Shaping a minibinder for a bacterial MaoC-like protein

Our target is a bacterial MaoC-like domain-containing protein: MPSTTYSVGEVFTKTFEFNAQNVKQFAALAGDYSPLHHDEEFARNSRFGGLIVSGTHYSALMMGMVGSYLTERGTGLGLEFNFQFRRAVLANDQVTADWVIKKIEPASKLGGDLISLHGELRNSTGELCVMAESKSLVMPSERI

Our starting design is a minibinder of 63 residues: MDEAERLYKAMYKIFSKYAKENGLSMKMSGRKDDDGVISISIIFRFNDDDDDDDSAFAFSLFS

The two are predicted to dock like this:
Amino acid sequence: MPSTTYSVGEVFTKTFEFNAQNVKQFAALAGDYSPLHHDEEFARNSRFGGLIVSGTHYSALMMGMVGSYLTERGTGLGLEFNFQFRRAVLANDQVTADWVIKKIEPASKLGGDLISLHGELRNSTGELCVMAESKSLVMPSERI
Amino acid sequence: MDEAERLYKAMYKIFSKYAKENGLSMKMSGRKDDDGVISISIIFRFNDDDDDDDSAFAFSLFS
């Protein structure tokens, strides 16, 4: 029977800052060439009122949070993700992302546990921008 | 092309490239509801004989 040091209800949090430079760079790396992420004049004249962060950008950050947290006490493998993009994030804003462990299930065939997580990303005024669900496999870093 | 479609396509290209490079199958879906919320789901699976076993798992990049 595999064991892990994680518990249902554990929360982890990280804050990310954006600017026009890092937003454009990430969007280009991700192959997202929407003018909303690259052309400040176009974006200013849009319904968003300014350059906005690519959904690829902050979804990658949220996925990276899960990986980083789960590798602190084991090897974490992301298996499923669901994202709801509810509000755009302006390129000059700061966001706070939270993940909470909702469920832990043994995965004895794989030598670990399946961890279900709920995630939320909010802008600097506390508005919900992204809601997420994920499932990850966690295994001990060292074989015991 | 609207914002939801652009986002879905960008995410699809990124994750499908990752799946292909690692020999994984990927199922991805996207929709936009009446409130304008964009929902995107991504699932990775092994390609081998696990097509008959829905409990199959995929690898991630951060380990």
């Amino acid at each position: 029977m595999p064991s892990t040091t994680y518990s249902v209800g554990e929360v982890f949090t990280k804050t990310f800052e954006f600017n026009a430079q890092n937003v454009k760079q990430f969007a280009a790396l991700a192959g997202d060439y929407s003018p909303l992420h690259h052309d400040e004049e176009f974006a200013r004249n849009s319904r968003f009122g300014g350059l906005i962060v690519s959904g690829t950008h902050y979804s990658a950050l949220m996925m990276g949070m899960v990986g980083s947290y789960l590798t602190e006490r084991g090897t974490g493998l992301g298996l499923e993700f669901n994202f709801q993009f509810r509000r755009a994030v302006l390129a000059n804003d700061q966001v706070t992302a939270d993940w909470v462990i909702k469920k832990i299930e043994p995965a004895s065939k794989l030598g670990g546990d399946l961890i279900s997580l709920h995630g939320e990303l909010r802008n600097s005024t506390g508005e919900l921008c992204v809601m997420a669900e994920s499932k990850s496999l966690v295994m001990p870093s060292e074989r015991i | 092309m609207d914002e939801a479609e652009r986002l879905y396509k960008a995410m699809y290209k990124i994750f499908s490239k990752y799946a292909k490079e690692n020999g994984l199958s990927m199922k991805m879906s996207g929709r936009k509801d009446d409130d304008g919320v964009i929902s995107i789901s991504i699932i990775f699976r092994f390609n081998d004989d696990d097509d008959d076993d829905d409990s199959a798992f995929a690898f991630s990049l951060f380990s």

The site has two parts. The target offers a strand edge from Leu79 to Phe85, and the binder's second strand pairs with it through the backbones of Val37's neighbour Ile38, then Ile40, Ile42 and Phe44. Alongside, the binder's first helix rests on target Ala30, Gly55, Thr56, Met63 and Phe85. Every structure and binding effect here comes from computation, not measurement. Each mutant is built on, and compared with, the best design so far, which we call the parent sequence.

Mutant 1. We begin with Val37→Lys + Phe44→Ile. Binder Val37 rests on target Gln84 and Arg86, and Phe44 pairs with target Leu79. This mutant should bind far less avidly than the parent sequence. Ile44 keeps the backbone bond, while Lys37 touches only Arg86. Adjacent positive charges may be unfavorable, but losing the ring could matter too.

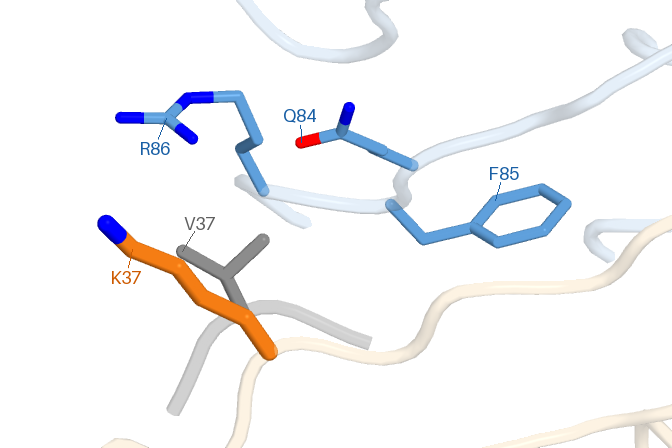
Val37→Lys beside target Gln84, Phe85 and Arg86, with the old side chain gray, the new one orange and the target's residues blue. Dashes in these pictures mark polar contacts in a single prediction; the text goes by what most predictions agree on, which may be fewer bonds.

Mutant 2. Next comes Leu7→Gly + Met11→Leu + Phe44→Asn. Binder Leu7 packs against target Gly55 and Phe85, Met11 against Phe85, and Phe44 pairs with Leu79. The predicted outcome is a greatly destabilized complex. The pose shifts, Leu11 meets target Thr56 and Phe85, and Asn44 adds a bond to the target's Gly78 backbone. Gly7 only grazes the surface, so lost hydrophobic packing is a plausible cause.

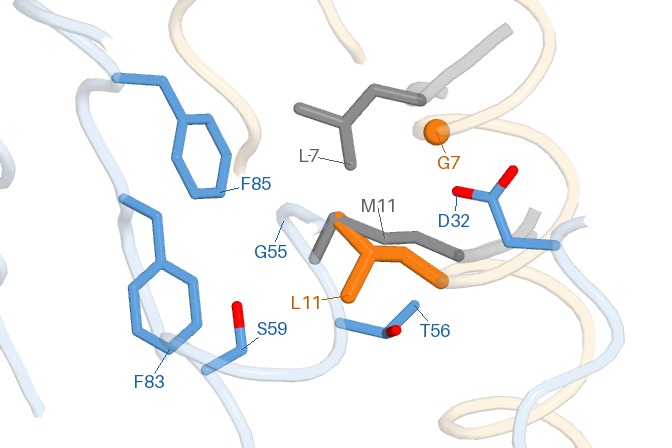
Met11→Leu and Leu7→Gly near target Asp32, Gly55, Thr56 and Phe85.

Mutant 3. Tyr18→Ala trims a binder helix residue that has no steady target contact. Engineered into the parent sequence, it is predicted to tighten binding, and we carry it forward. Ala18 makes no steady contact either, but the pose shifts: binder Arg6 forms a salt bridge with target Asp32, and the Met11 backbone bonds to target Thr56. Removing the bulky ring perhaps lets the helix settle differently.

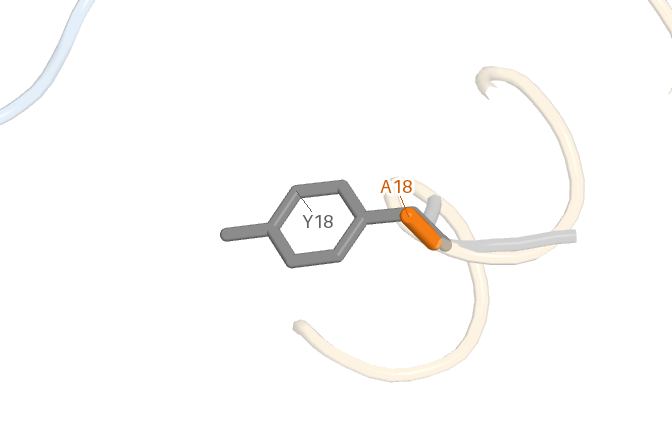
Tyr18→Ala, with the old binder laid onto the new pose and no target residue close enough to draw.

Mutant 4. Now we take Phe15→Gly + Val37→Phe. Binder Phe15 lies against target Ala60 and Met63, and Val37 against Gln84 and Arg86. This variant is expected to lose affinity. Phe37 keeps both partners, whereas Gly15 has none. Glycine strips away nonpolar surface and favors helices poorly, making it the likelier culprit.

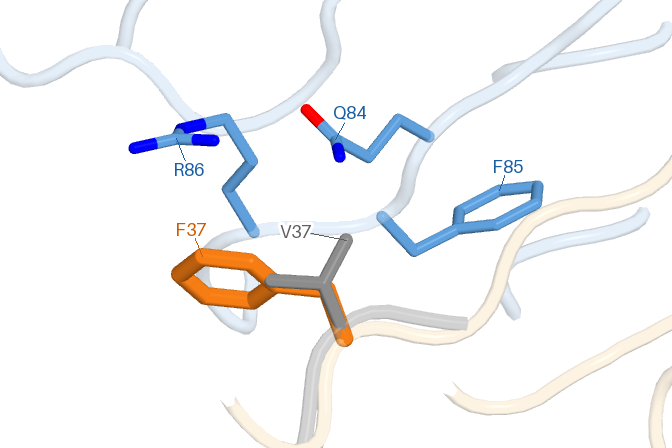
Val37→Phe beside target Gln84, Phe85 and Arg86.

Mutant 5. Consider Phe44→Leu + Phe62→His. In this parent sequence, Phe44 packs against target Met63 and Phe81, and Phe62 against Glu80. The model reports impaired binding. Leu44 stays paired with target Leu79 and packs on it, but reaches neither Met63 nor Phe81, and His62 loses steady contact. That hydrophobic patch may need the reach of a ring, though either swap could be responsible.

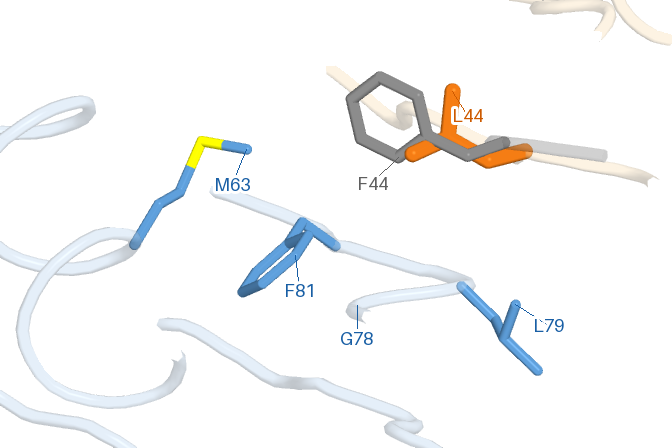
Phe44→Leu among target Met63, Gly78, Leu79 and Phe81.

Mutant 6. Here we have Ile14→Val + Asp54→His. Binder Ile14 touches target Leu29, Ala30 and Thr56, and Asp54 touches Leu110. The mutant should bind about as the parent sequence does, so we keep neither swap. Val14 retains Ala30 and Thr56, His54 has no steady partner, and the binder's Arg6 salt bridge disappears. The lost contacts seem dispensable.

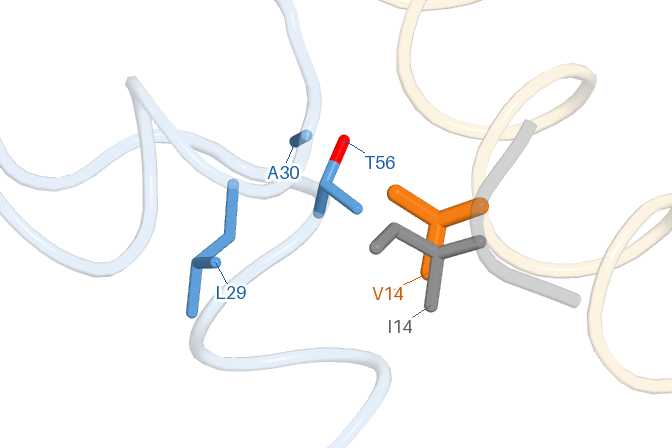
Ile14→Val beside target Leu29, Ala30 and Thr56.

Mutant 7. We turn to Ile40→Leu + Asp54→Gly. Binder Ile40 pairs with target Phe83 and packs against Phe85, while Asp54 touches Leu110. The computed result is a much less stable complex. Leu40 keeps both contacts and Gly54 has none, but binder Met11 loses target Phe85 and its bond to Thr56. Since the previous mutant tolerates losing Leu110, I suspect leucine's different branching disturbs the packing, although glycine may carry its own cost.

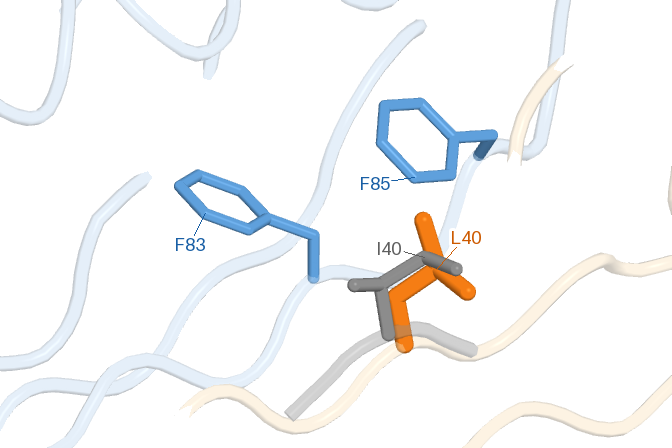
Ile40→Leu beside target Phe83 and Phe85.

Mutant 8. The swaps are Ala10→Val + Phe59→Leu + Leu61→Tyr. Binder Ala10 touches target Ala30, Phe59 brushes Glu80, and Leu61 meets Glu80 and Lys135. Together they are predicted to preserve binding, and the parent sequence stays. Val10 now contacts target Asp32 and Thr56, while neither loop residue holds a steady contact. This suggests that those loop contacts contribute little.

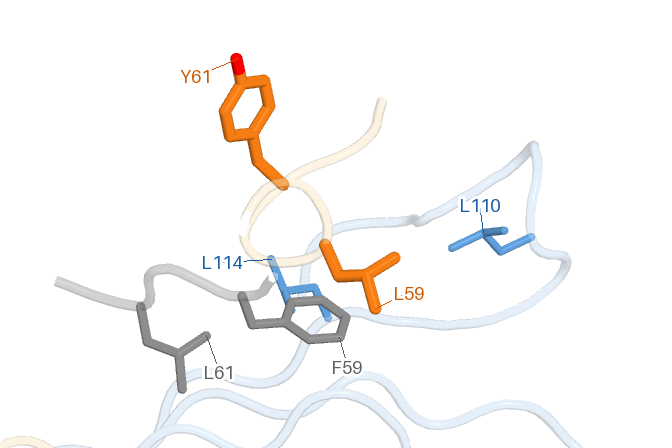
Leu61→Tyr and Phe59→Leu near target Leu110 and Leu114, with the old binder laid onto the new pose.

Mutant 9. Next is Val37→Ala + Ile42→Pro + Leu61→Val. Binder Val37 rests on target Gln84 and Arg86, Ile42 pairs with Phe81, and Leu61 touches Glu80 and Lys135. We expect this variant to lose a great deal of affinity. Ala37 makes only glancing contact, and the Val61 backbone bonds to Glu80. Pro42 keeps a backbone bond to Phe81 and packs on target Phe81 and Phe83, but proline has no amide hydrogen to donate, which probably weakens the pairing.

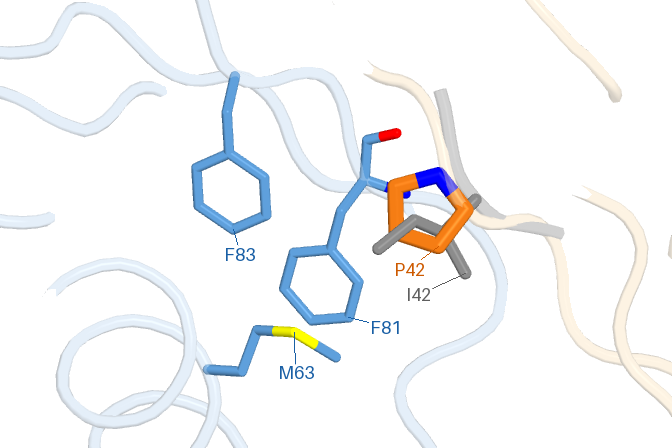
Ile42→Pro among target Met63, Phe81 and Phe83.

Mutant 10. Now comes Leu7→Trp + Ile42→Val + Phe59→Tyr. Binder Leu7 sits on target Gly55 and Phe85, Ile42 pairs with Phe81, and Phe59 skims Glu80. Modelled binding is severely impaired. Val42 stays paired, Tyr59 has no steady contact, and Trp7 reaches further, to target His37, Ser54 and Thr56. Yet the pose shifts and binder Met11 loses Phe85, so the large ring may be displacing the helix.

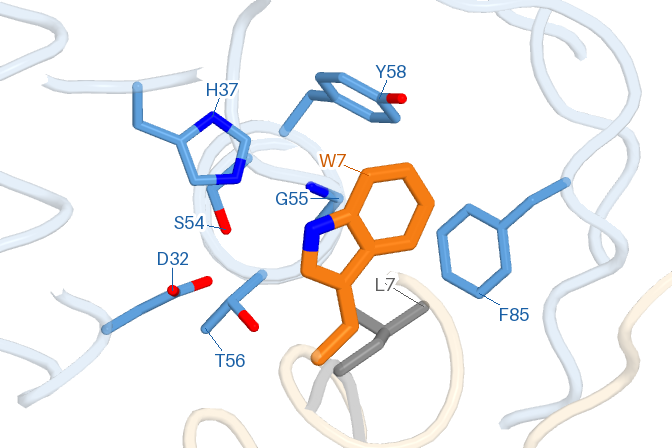
Leu7→Trp near target His37, Ser54, Gly55, Thr56 and Phe85.

Mutant 11. We try Ile38→Val + Ser41→Asn. Binder Ile38 pairs with and packs against target Phe85, and Ser41 hydrogen-bonds to Asn82. This mutant should bind more avidly, and it becomes the parent sequence. Val38 keeps both Phe85 contacts, while Asn41 bonds to target Glu80 instead. Binder Glu3 gains target Ser34 and Leu36 as the Arg6 salt bridge goes. A snugger fit or a better polar partner could explain the gain; we cannot separate them.

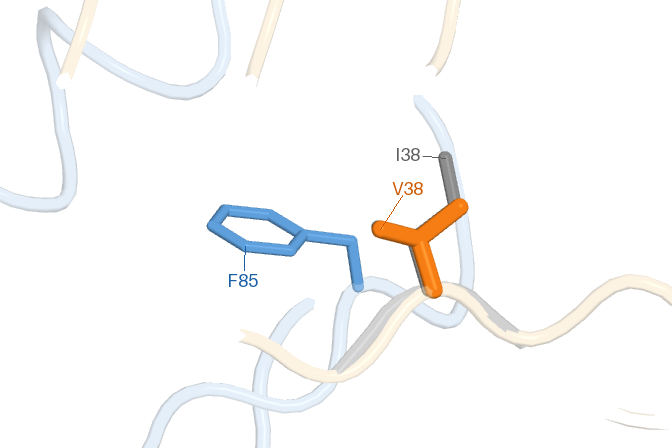
Ile38→Val beside target Phe85.

Mutant 12. Leu7→Pro changes only the binder residue lying on target Gly55 and Phe85. The prediction is a strongly destabilized complex. Pro7 just grazes target Thr56, and binder Glu3 and Lys13 lose contacts. Proline probably both vacates the hydrophobic site and distorts the helix. With the glycine and tryptophan mutants, this suggests that leucine's size and shape suit the spot.

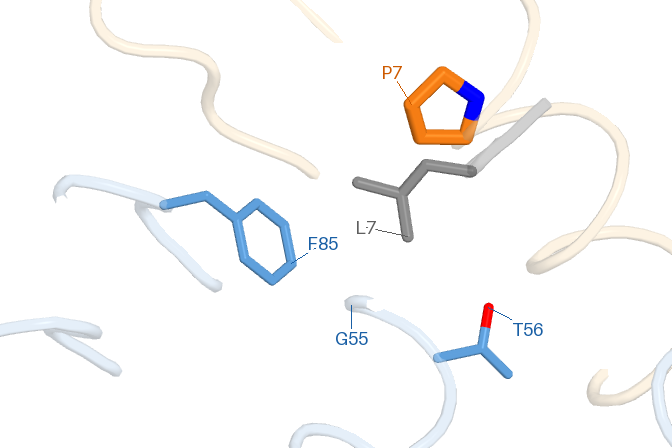
Leu7→Pro near target Gly55, Thr56 and Phe85.

Mutant 13. Take Ile40→Val + Phe46→Tyr. Binder Ile40 pairs with target Phe83 and touches Phe85, and Phe46 rests on Leu77. In the parent sequence, these swaps are expected to preserve binding, and we leave them behind. Both new residues keep those contacts. Valine, unlike leucine, shares isoleucine's branching at the beta carbon, which may be what this strand position prefers.

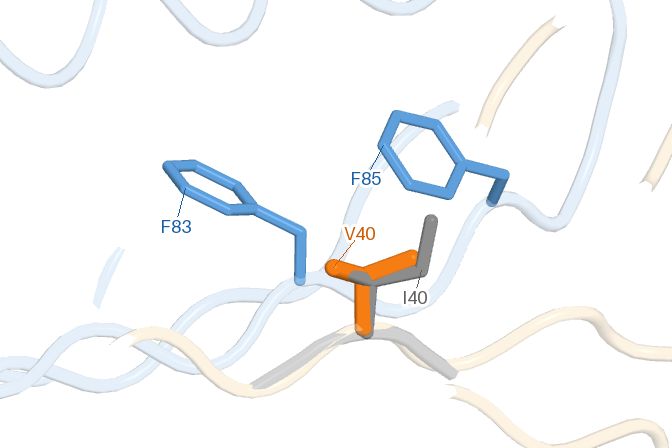
Ile40→Val beside target Phe83 and Phe85.

Mutant 14. Ala10→Ser adds a hydroxyl where the binder touches target Ala30 and Asp32. The variant is predicted to keep roughly the same affinity, and is not adopted. Ser10 retains Ala30 and trades Asp32 for a hydrogen bond to target Thr56. That bond may only repay the cost of taking the hydroxyl out of water.

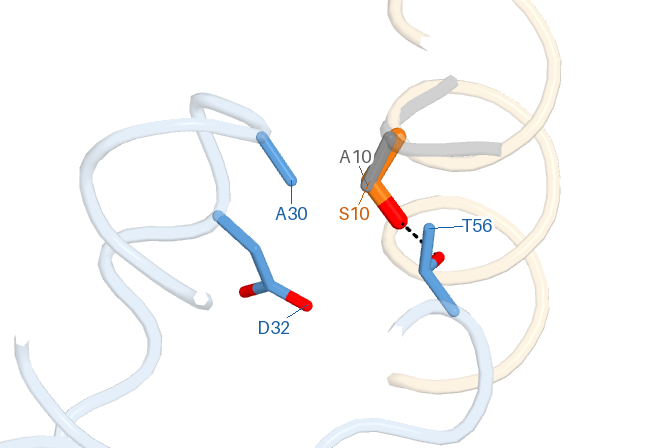
Ala10→Ser among target Ala30, Asp32 and Thr56.

Mutant 15. Ile42→Trp enlarges a binder residue that packs against target Met63 and Phe83 and pairs with Phe81. The model gives greatly impaired binding. Trp42 keeps all that and also packs on Phe81, but binder Met11, Lys13 and Ile14 each lose a contact. The extra bulk probably nudges the neighbouring helix out of place.

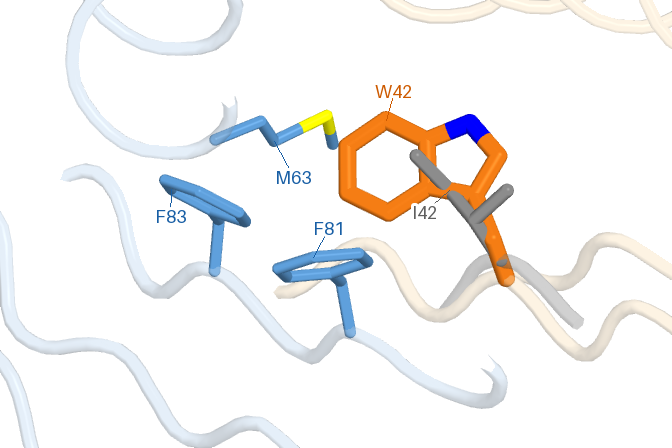
Ile42→Trp among target Met63, Phe81 and Phe83.

Mutant 16. Here are Ser39→Thr + Ile43→Lys + Phe46→Pro. Binder Ser39 brushes target Phe83 and Gln84, Ile43 rests on Glu80, and Phe46 on Leu77. This mutant should bind more avidly, and we carry all three swaps forward. The contacts hardly change, so they do not explain the gain. Lysine may complement Glu80's negative charge, though no salt bridge appears, and threonine generally suits strands.

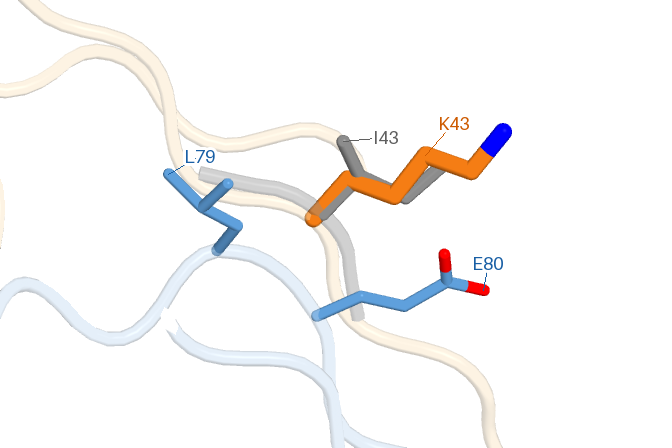
Ile43→Lys beside target Leu79 and Glu80.

Mutant 17. We revisit Ala10→Ser in the new parent sequence, where Ala10 still touches target Ala30 and Asp32. The computed stability of the complex is essentially unchanged, so alanine stays. Ser10 again exchanges Asp32 for a bond to target Thr56, apparently an even trade.

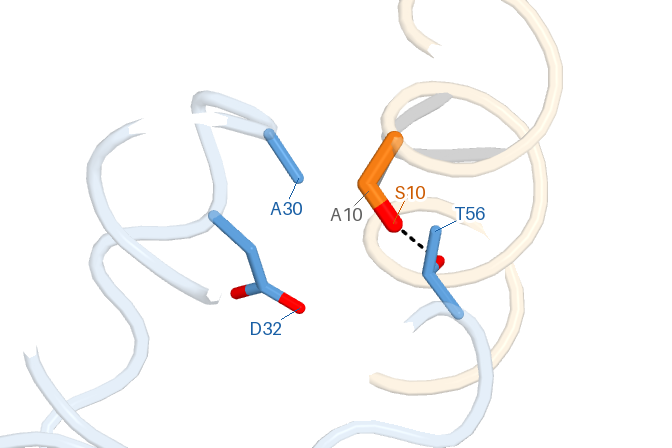
Ala10→Ser near target Ala30, Asp32 and Thr56.

Mutant 18. Now we combine Ala10→Ser + Asp35→Glu. Binder Ala10 touches target Ala30 and Asp32, while Asp35, in a loop, has no steady partner. These swaps are predicted to preserve binding, and neither is kept. Ser10 bonds to target Thr56 as before, and Glu35 finds no partner, so its extra length seems immaterial.

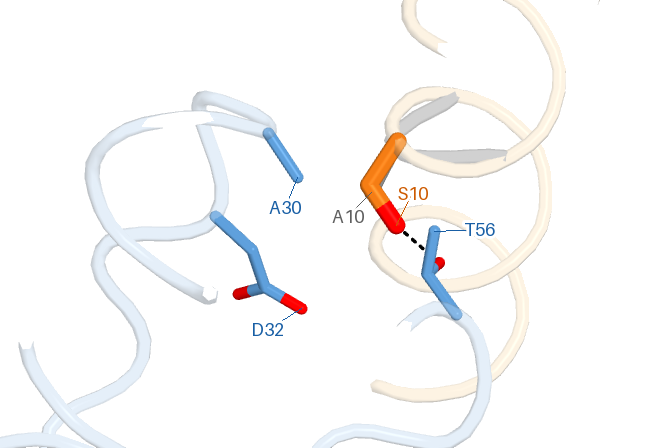
Ala10→Ser with target Ala30, Asp32 and Thr56.

The best design overall is mutant 16, carrying Tyr18→Ala + Ile38→Val + Ser39→Thr + Ser41→Asn + Ile43→Lys + Phe46→Pro. It has a confidently modelled interface and is predicted to bind far better than the starting design.

Its sequence is: MDEAERLYKAMYKIFSKAAKENGLSMKMSGRKDDDGVVTINIKFRPNDDDDDDDSAFAFSLFS

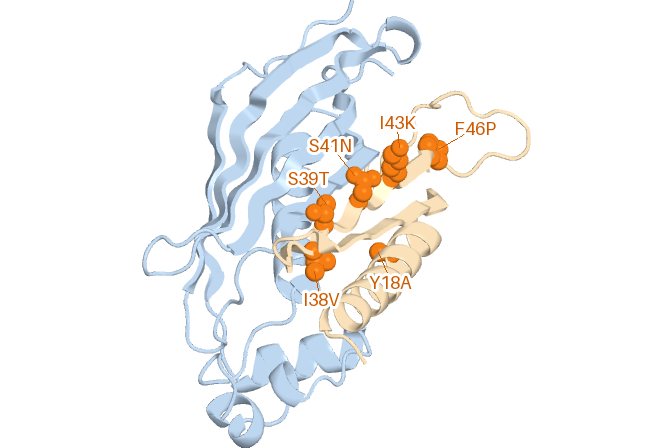
The whole final complex, with the target pale blue, the binder pale orange and the side chains that differ from the start as orange spheres.

So what does this target want? The predictions favor a strand whose positions 38, 40, 42 and 44 pair with target Phe85, Phe83, Phe81 and Leu79. They favor valine at 38, isoleucine or valine at 40, isoleucine at 42 and phenylalanine at 44, facing the target's hydrophobic patch. Near target Glu80 they favor polar Asn41 and Lys43, and near Arg86 a retained Val37, though none of these is tested alone.

On the binder's helix, the predictions favor hydrophobic Leu7 and Met11 against target Phe85, Phe15 against Met63, and alanine over tyrosine at 18. Position 10 tolerates small side chains, and position 46 needs no ring. They disfavor proline or glycine at the core contacts and tryptophan at 7 or 42, with the clearest evidence against Pro7 and Trp42. Extra contacts appear to be of little use when they unseat the helix beside the paired strand.